Researcher: The target is a HIT family protein: MFALDPRLEQDTLLLGDFPLSHLLLMNDARYPWFILVPRREDVTELFQLDVDDQQVLWREATLLAEVLKDTFRADKMNVANLGNVVSQLHMHVIVRRRGDDAWPGPVLS

The starting design is a 94-residue minibinder: MSEEEELEELEEDLEEYEIFISSKDDPHIAVLGERLKDGTKRLKFIFYDKKKKELSVRIIEFDENDKVISHRPLKMSKEKAEKKIKKIEKILER

Predicted starting complex, target first:
């Protein structure tokens, strides 16, 4: 049974479910910061998703990023997988502006 | 904005925005974004549970400094929801 990692759950607001992923909003006022978590058991790396799921995840992320970039008139969108703290596969989709707190560095460093 | 005004705006938005579809068995979503005159950014996430044939909408607003100022579900009358679900189902058949 798929379950969201408690550390992701604690730091976010669950907005709802995309076709594959939970859509989360990060509780960090410095950035509009969204997280997609594919609802698949025991997945920690992108290549552990089958090919169809990889394509769905990509479409979810790119649709979201495009809408966010247009809506916020962002300078950049950052889309990333890391997982060094929480190993459950999750993809960050973050609105970035020149002069935001981490600029030009990544938010997760 | 009143709940009734929000429902009318949502109905128009659903007709004008894309709904992406990845699986007939999984929930589907449209993501709609707009900038208001006062600098507010409003996101509307439309989640469709195909198995339950239930539609839900979450609205999130950010102020001009990108800070969240509200997040709320939007309630929809059963009649209006069924009308929108019918349109979504037609898209899913394509």
């Amino acid at each position: 049974m798929f379950a969201l990692d408690p550390r992701l759950e604690q730091d976010t607001l669950l907005l709802g479910d995309f076709p594959l992923s939970h859509l989360l909003l990060m509780n960090d006022a410095r950035y509009p910061w969204f997280i997609l978590v594919p609802r698949r058991e025991d997945v920690t790396e992108l290549f552990q998703l089958d090919v169809d799921d990889q394509q769905v995840l990509w479409r979810e992320a790119t649709l979201l990023a495009e809408v966010l970039k247009d809506t916020f008139r962002a300078d950049k969108m950052n889309v990333a997988n890391l997982g060094n703290v929480v190993s459950q596969l999750h993809m960050h989709v973050i609105v970035r502006r020149r002069g935001d707190d981490a600029w030009p560095g990544p938010v997760l460093s | 904005m009143s709940e009734e005004e929000e429902l009318e705006e949502l109905e128009e938005d659903l007709e004008e925005y894309e709904i992406f579809i990845s699986s007939k068995d999984d929930p589907h979503i449209a993501v709609l974004g707009e900038r208001l005159k006062d600098g507010t950014k409003r996101l509307k996430f439309i989640f469709y549970d195909k198995k339950k044939k239930e539609l839900s909408v979450r609205i999130i607003e950010f102020d001009e400094n990108d800070k969240v100022i509200s997040h709320r579900p939007l309630k929809m009358s059963k009649e209006k929801a069924e009308k929108k679900i019918k349109k979504i189902e037609k898209i899913l058949e394509r």

How does it sit?

Modeller: Every structure and binding effect here is computed, not measured. The binder lays its strands across a largely hydrophobic surface. Its F45 and F47 cover target L15, F18 and L23, while its F20, V31 and L43 follow the target helix bearing L63, V67 and T71. Binder F62 meets target P32 and F72, and binder D66 forms a salt bridge with target R97.

Researcher: What happens with H28I, L43F and F62L?

Modeller: This candidate is predicted to be far less likely to bind. In the incumbent, our best design so far, H28 grazes target P19, L43 rests against target F34, L68 and T71, and F62 supplies an aromatic ring. Redistributing that bulk may spoil the fit, but no reliable pose emerges to show how.

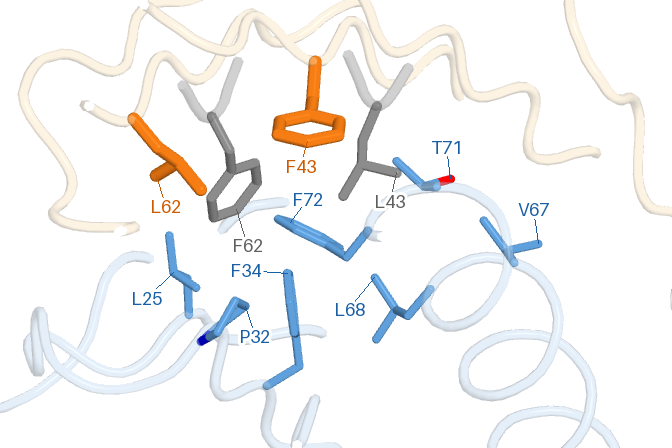
Binder L43F and F62L near target P32, F34, L68 and F72, with old side chains gray, new ones orange and target residues blue. Throughout, dashed lines are the polar contacts of just the one model drawn; the text goes by what most predictions agree on, which may be fewer bonds.

Researcher: And S22T, in a loop?

Modeller: It is predicted to be tolerated, without gain. Serine only brushes target V56 and R59, and threonine makes no lasting contact, so little seems at stake.

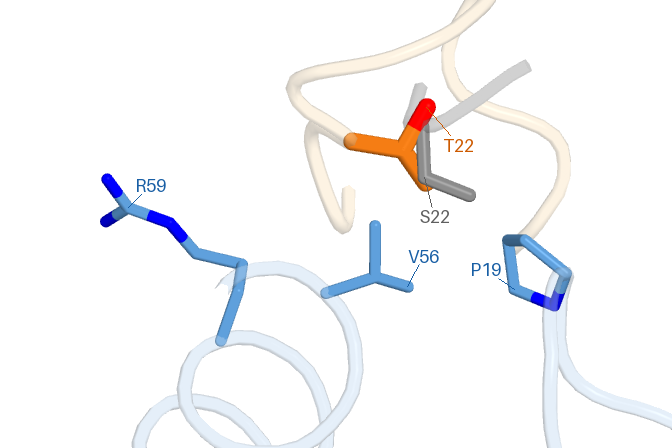
Binder S22T near target P19, V56 and R59.

Researcher: What about F20R, E34F and F62L?

Modeller: Together they are predicted to diminish binding sharply. The model cannot place this candidate with confidence. A charge replaces the ring against target L63, a ring replaces the glutamate near target T71, and the side chain against target P32 and F72 shrinks. Any could be responsible.

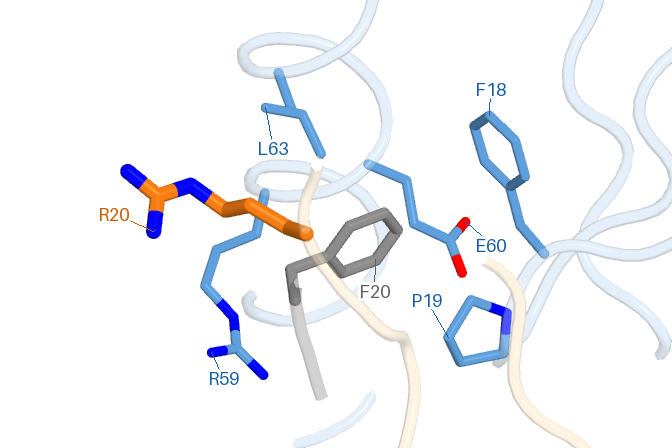
Binder F20R, laid onto the earlier pose, near target R59, E60 and L63.

Researcher: How does F45N fare?

Modeller: The swap is predicted to be damaging. On strand 3, phenylalanine nestles among target L15, F18, L23, F34 and L64. The smaller, polar asparagine only skims the surface, probably leaving this greasy patch poorly covered. Neighbouring binder F47 also loses target L15, G16 and D17.

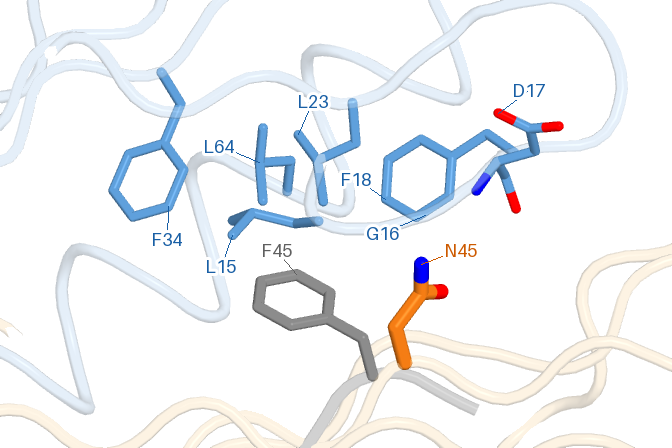
Binder F45N near target L15, F18, L23, F34 and L64.

Researcher: What of R35L, F62V and K67R?

Modeller: Binding becomes much less likely, by the model, with no dependable pose. Binder R35 and K67 originally hydrogen-bond to the target backbone at D70 and A29, respectively. A leucine side chain cannot make such a bond, and valine has less reach than phenylalanine, but the effects cannot be separated.

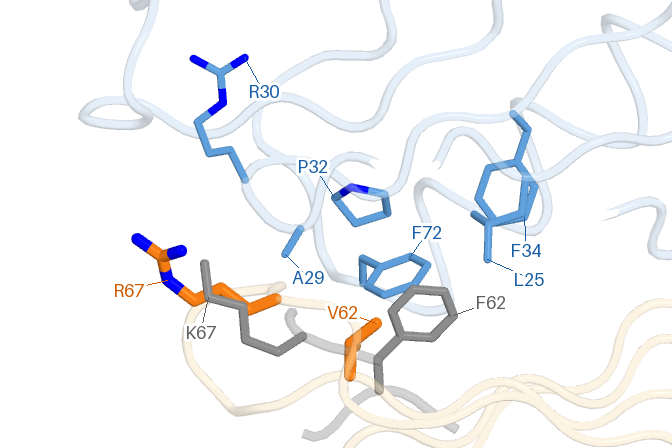
Binder F62V and K67R near target A29, P32 and F72.

Researcher: And L43G alone?

Modeller: It is predicted to be severely damaging, and the binder finds no convincing placement. Glycine removes the side chain that meets target F34, L68 and T71. That probably leaves a gap, and its flexibility may also loosen strand 3.

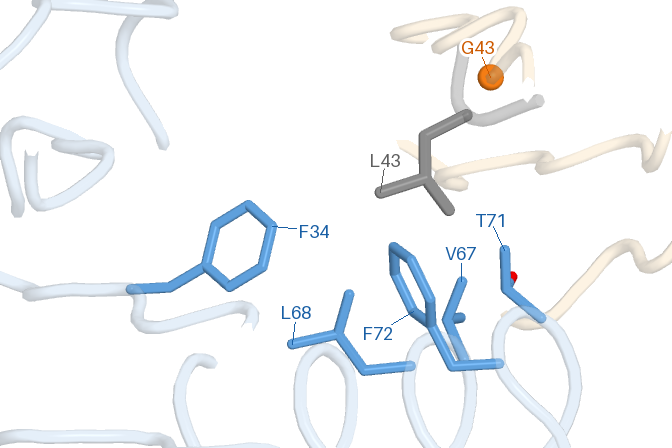
Binder L43G near target F34, L68 and T71.

Researcher: What do F20M, V31Y and F47Y do?

Modeller: They are predicted to diminish binding greatly. Binder M20 adds target P19 and E60, and binder Y31 adds target L63 and L64. However, binder Y47 keeps only target D17, and the hydrogen bond to target A29 disappears. Extra bulk along the target helix may disturb packing elsewhere, though no swap is isolated.

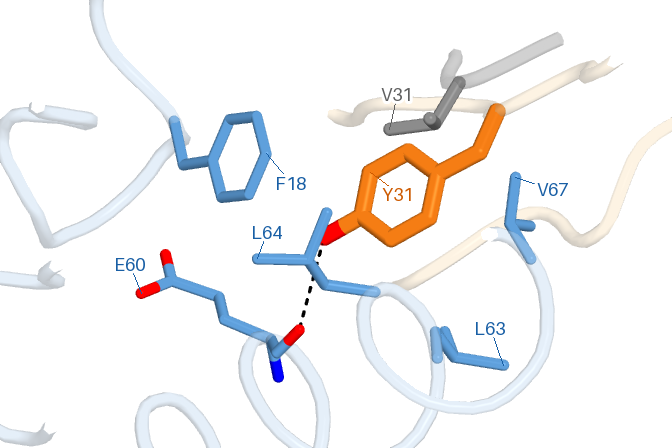
Binder V31Y near target F18, L63, L64 and V67.

Researcher: What about K84I, in helix 2?

Modeller: This swap is predicted to be advantageous, and the candidate becomes the incumbent. Neither lysine nor isoleucine keeps in touch with the target, so contacts do not explain the gain.

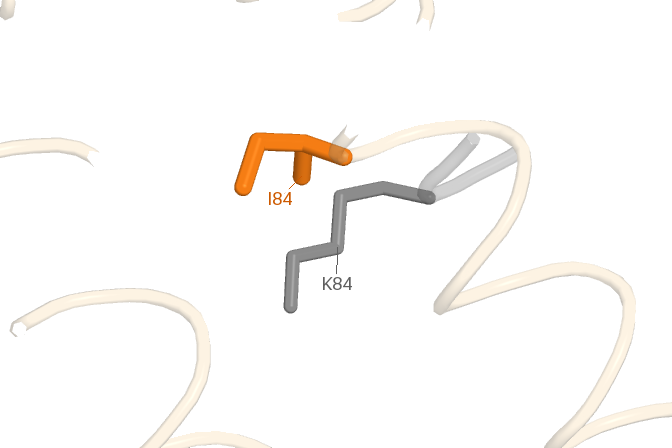
Binder K84I, with no target residue close enough to draw.

Researcher: And L43I?

Modeller: Predicted binding is about unchanged, so leucine stays. Isoleucine trades target F34, L68 and T71 for F72, while binder V31 picks up target L63. Unlike glycine, it retains hydrophobic bulk, which may matter more than its exact partners.

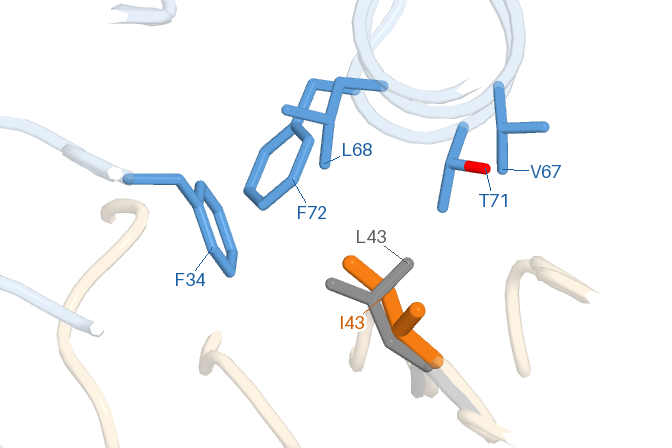
Binder L43I near target F34, L68, T71 and F72.

Researcher: How does E18F fare, on the binder's first strand?

Modeller: It is predicted to be neutral and is not kept. Neither side chain settles against the target, and a new contact between binder I21 and target R59 brings no evident benefit.

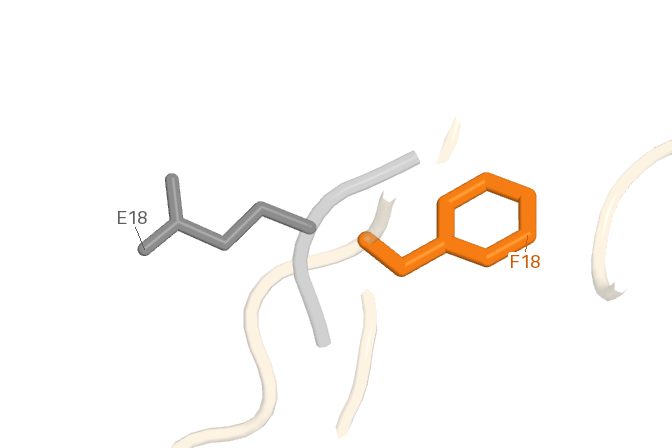
Binder E18F, with no target residue within drawing range.

Researcher: What about the loop swap K24S?

Modeller: The candidate is about as likely to bind, by the model, and the incumbent stands. Serine gives up a salt bridge to target D52, suggesting that this pairing contributes little.

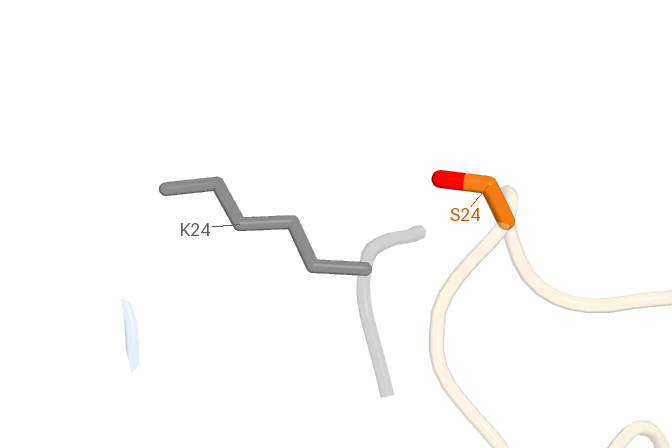
Binder K24S, with the old binder laid onto the new pose and no target residue nearby.

Researcher: What happens with I21E, V31I and L43I?

Modeller: The combination is predicted to boost binding, and all three join K84I in the incumbent. On strand 2, I31 leaves target F18 and spans target L63, L64 and V67, so its extra carbon may suit that hydrophobic helix face. Binder I43 rests on target T71, while E21, like the isoleucine before it, hardly reaches target R59. Elsewhere, binder E18 gains target V67 and binder F20 gains target E60, though binder F45 loses target L15. Since L43I alone is neutral, the benefit presumably involves the other swaps or their interplay.

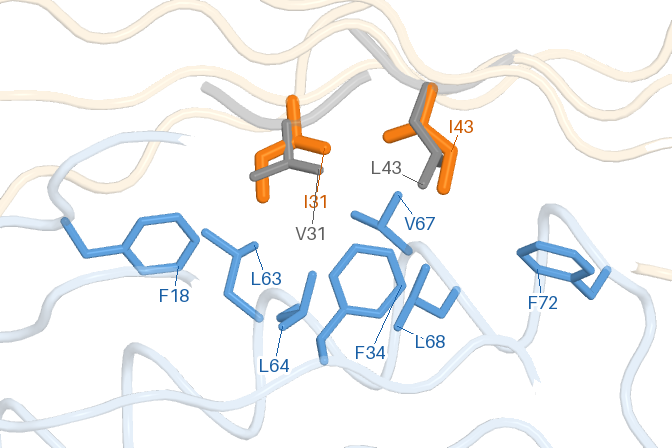
Binder V31I and L43I near target L63, L64, V67 and L68.

Researcher: And E93S?

Modeller: It is predicted to be tolerated, but is not carried forward. This helix 2 position has no persistent target contact with either residue.

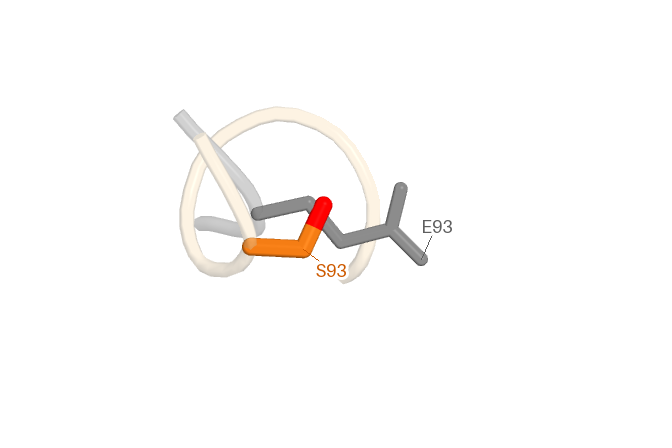
Binder E93S, with no target residue near enough to show.

Researcher: What does R42N do, on strand 3?

Modeller: The model makes this candidate less likely to bind. Arginine only grazes target T71, and asparagine holds no contact. But binder I29 loses target F18, and binder I31 loses target L63 and V67, as their neighbours gain contacts. The cost may be indirect, through the seating of strand 2.

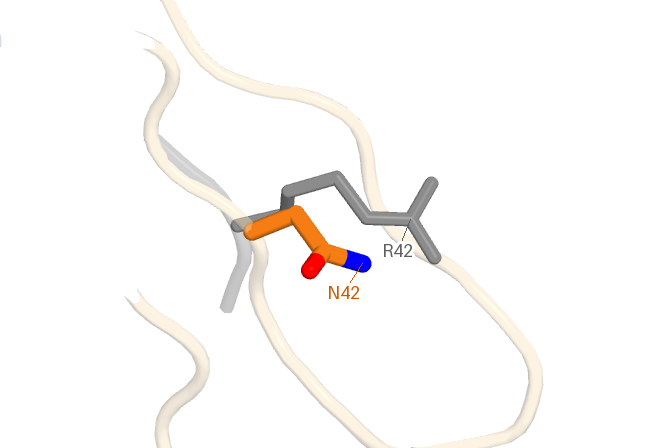
Binder R42N, with no target residue close enough to draw.

Researcher: What about E21K, R42Q and R58L?

Modeller: These are predicted to be highly damaging. Binder position 21 reverses charge and brushes target L63 instead of R59, Q42 loses a faint touch on target T71, and L58 still meets target L15. The pose shifts, taking binder F20 off target P19 and E60, but no single swap can be blamed.

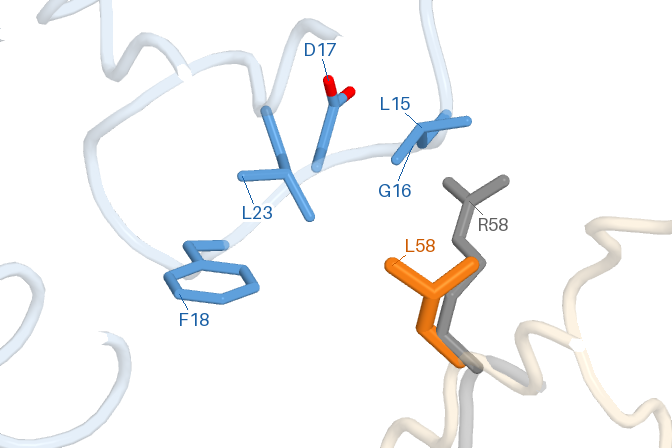
Binder R58L near target L15, G16 and D17, with the old binder laid onto the new pose.

Researcher: How does K24S fare on the present incumbent?

Modeller: Again it is predicted to make no real difference, and lysine stays. Here neither residue engages the target, and binder I43 gains target L68 without apparent benefit.

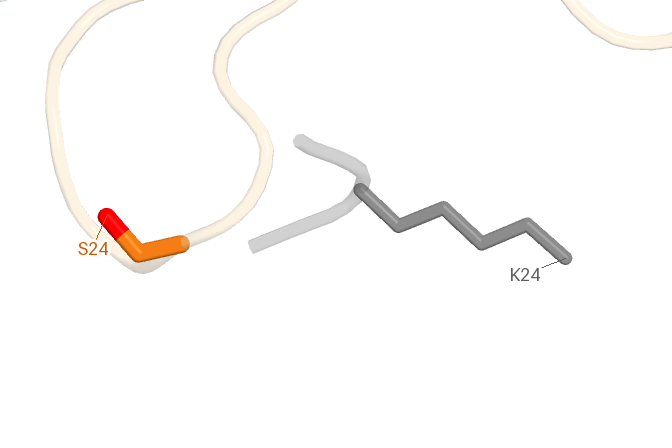
Binder K24S, with the old binder overlaid on the new pose and no target residue in range.

Researcher: And F20L, E34H and K41R?

Modeller: This set is predicted to diminish binding. Binder F20 now spreads over target P19, V56, R59, E60 and L63, whereas leucine holds none of them. Binder H34 still skims target T71, and R41 keeps target T71 and F72, near the like charge of target R97. Losing the ring is a plausible cause, though it is not tested alone.

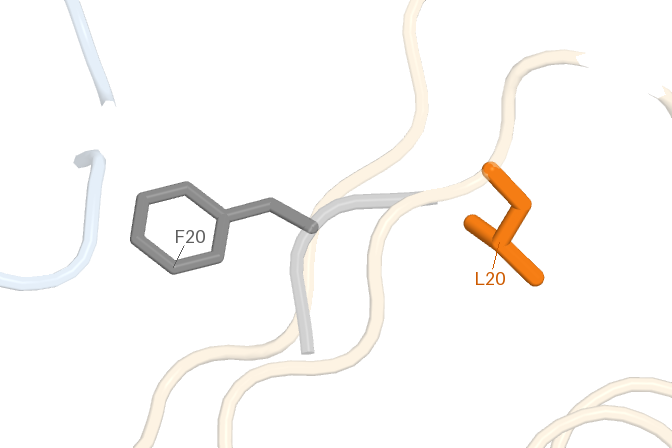
Binder F20L, with the old binder laid onto the new pose and no target residue close enough to draw.

Researcher: What about I29M, on strand 2?

Modeller: It is predicted to be damaging. Methionine keeps target F18 and P19 and reaches E60 and L63, while binder K24 gains salt bridges to target D50 and D53. Yet binder F20 loses target E60, and binder E18 loses target V67. The longer, flexible chain may compete with binder F20 for space.

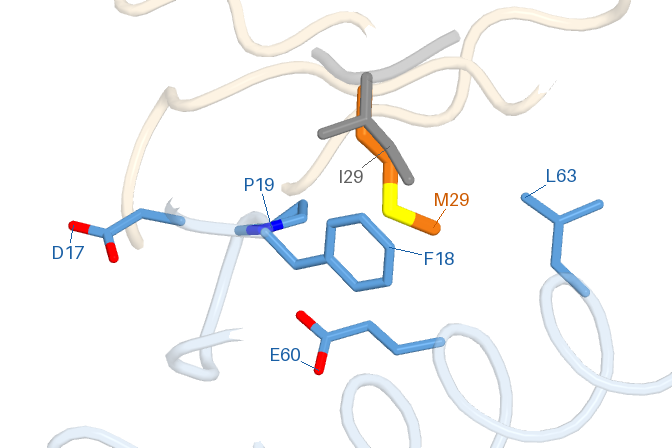
Binder I29M near target F18, P19, E60 and L63.

Researcher: Which design comes out best overall?

Modeller: The one carrying I21E, V31I, L43I and K84I. By the model, it is far more likely to bind than the start, and its interface is predicted with confidence. Its sequence is: MSEEEELEELEEDLEEYEIFESSKDDPHIAILGERLKDGTKRIKFIFYDKKKKELSVRIIEFDENDKVISHRPLKMSKEKAEKIIKKIEKILER

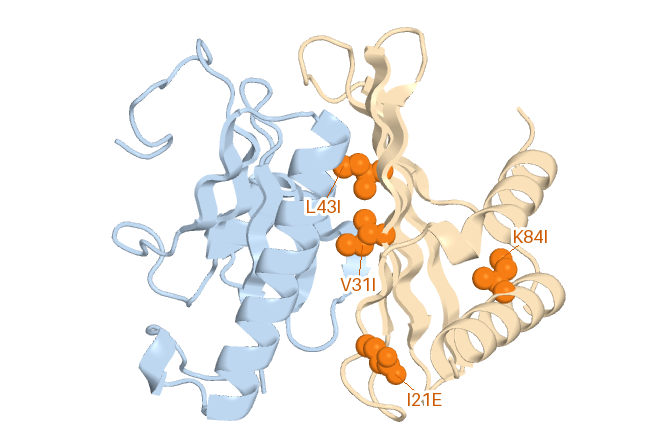
The whole final complex, with the target pale blue, the binder pale orange and side chains changed from the start as orange spheres.

Researcher: What does this target want from a binder?

Modeller: The predictions favor a hydrophobic sheet face with well-placed rings: binder F45 and F47 over the patch around target F18 and L23, binder F20 against target P19 and the nearby helix, and binder F62 beside target P32 and F72. The evidence is most direct for F45, since the others change only in combinations.

Between the rings, they favor branched aliphatic side chains: isoleucine at binder 29 and 31, and leucine or isoleucine at 43. Around these, the best design retains binder R35 bonding to the target backbone, D66 pairing with target R97, and R42. Binder I84 helps for reasons the contacts leave open.

They disfavor asparagine at binder 45 or 42, glycine at 43 and methionine at 29, as well as every tested combination that replaces F20 or F62. A side chain that touches more of the target does not necessarily improve predicted binding.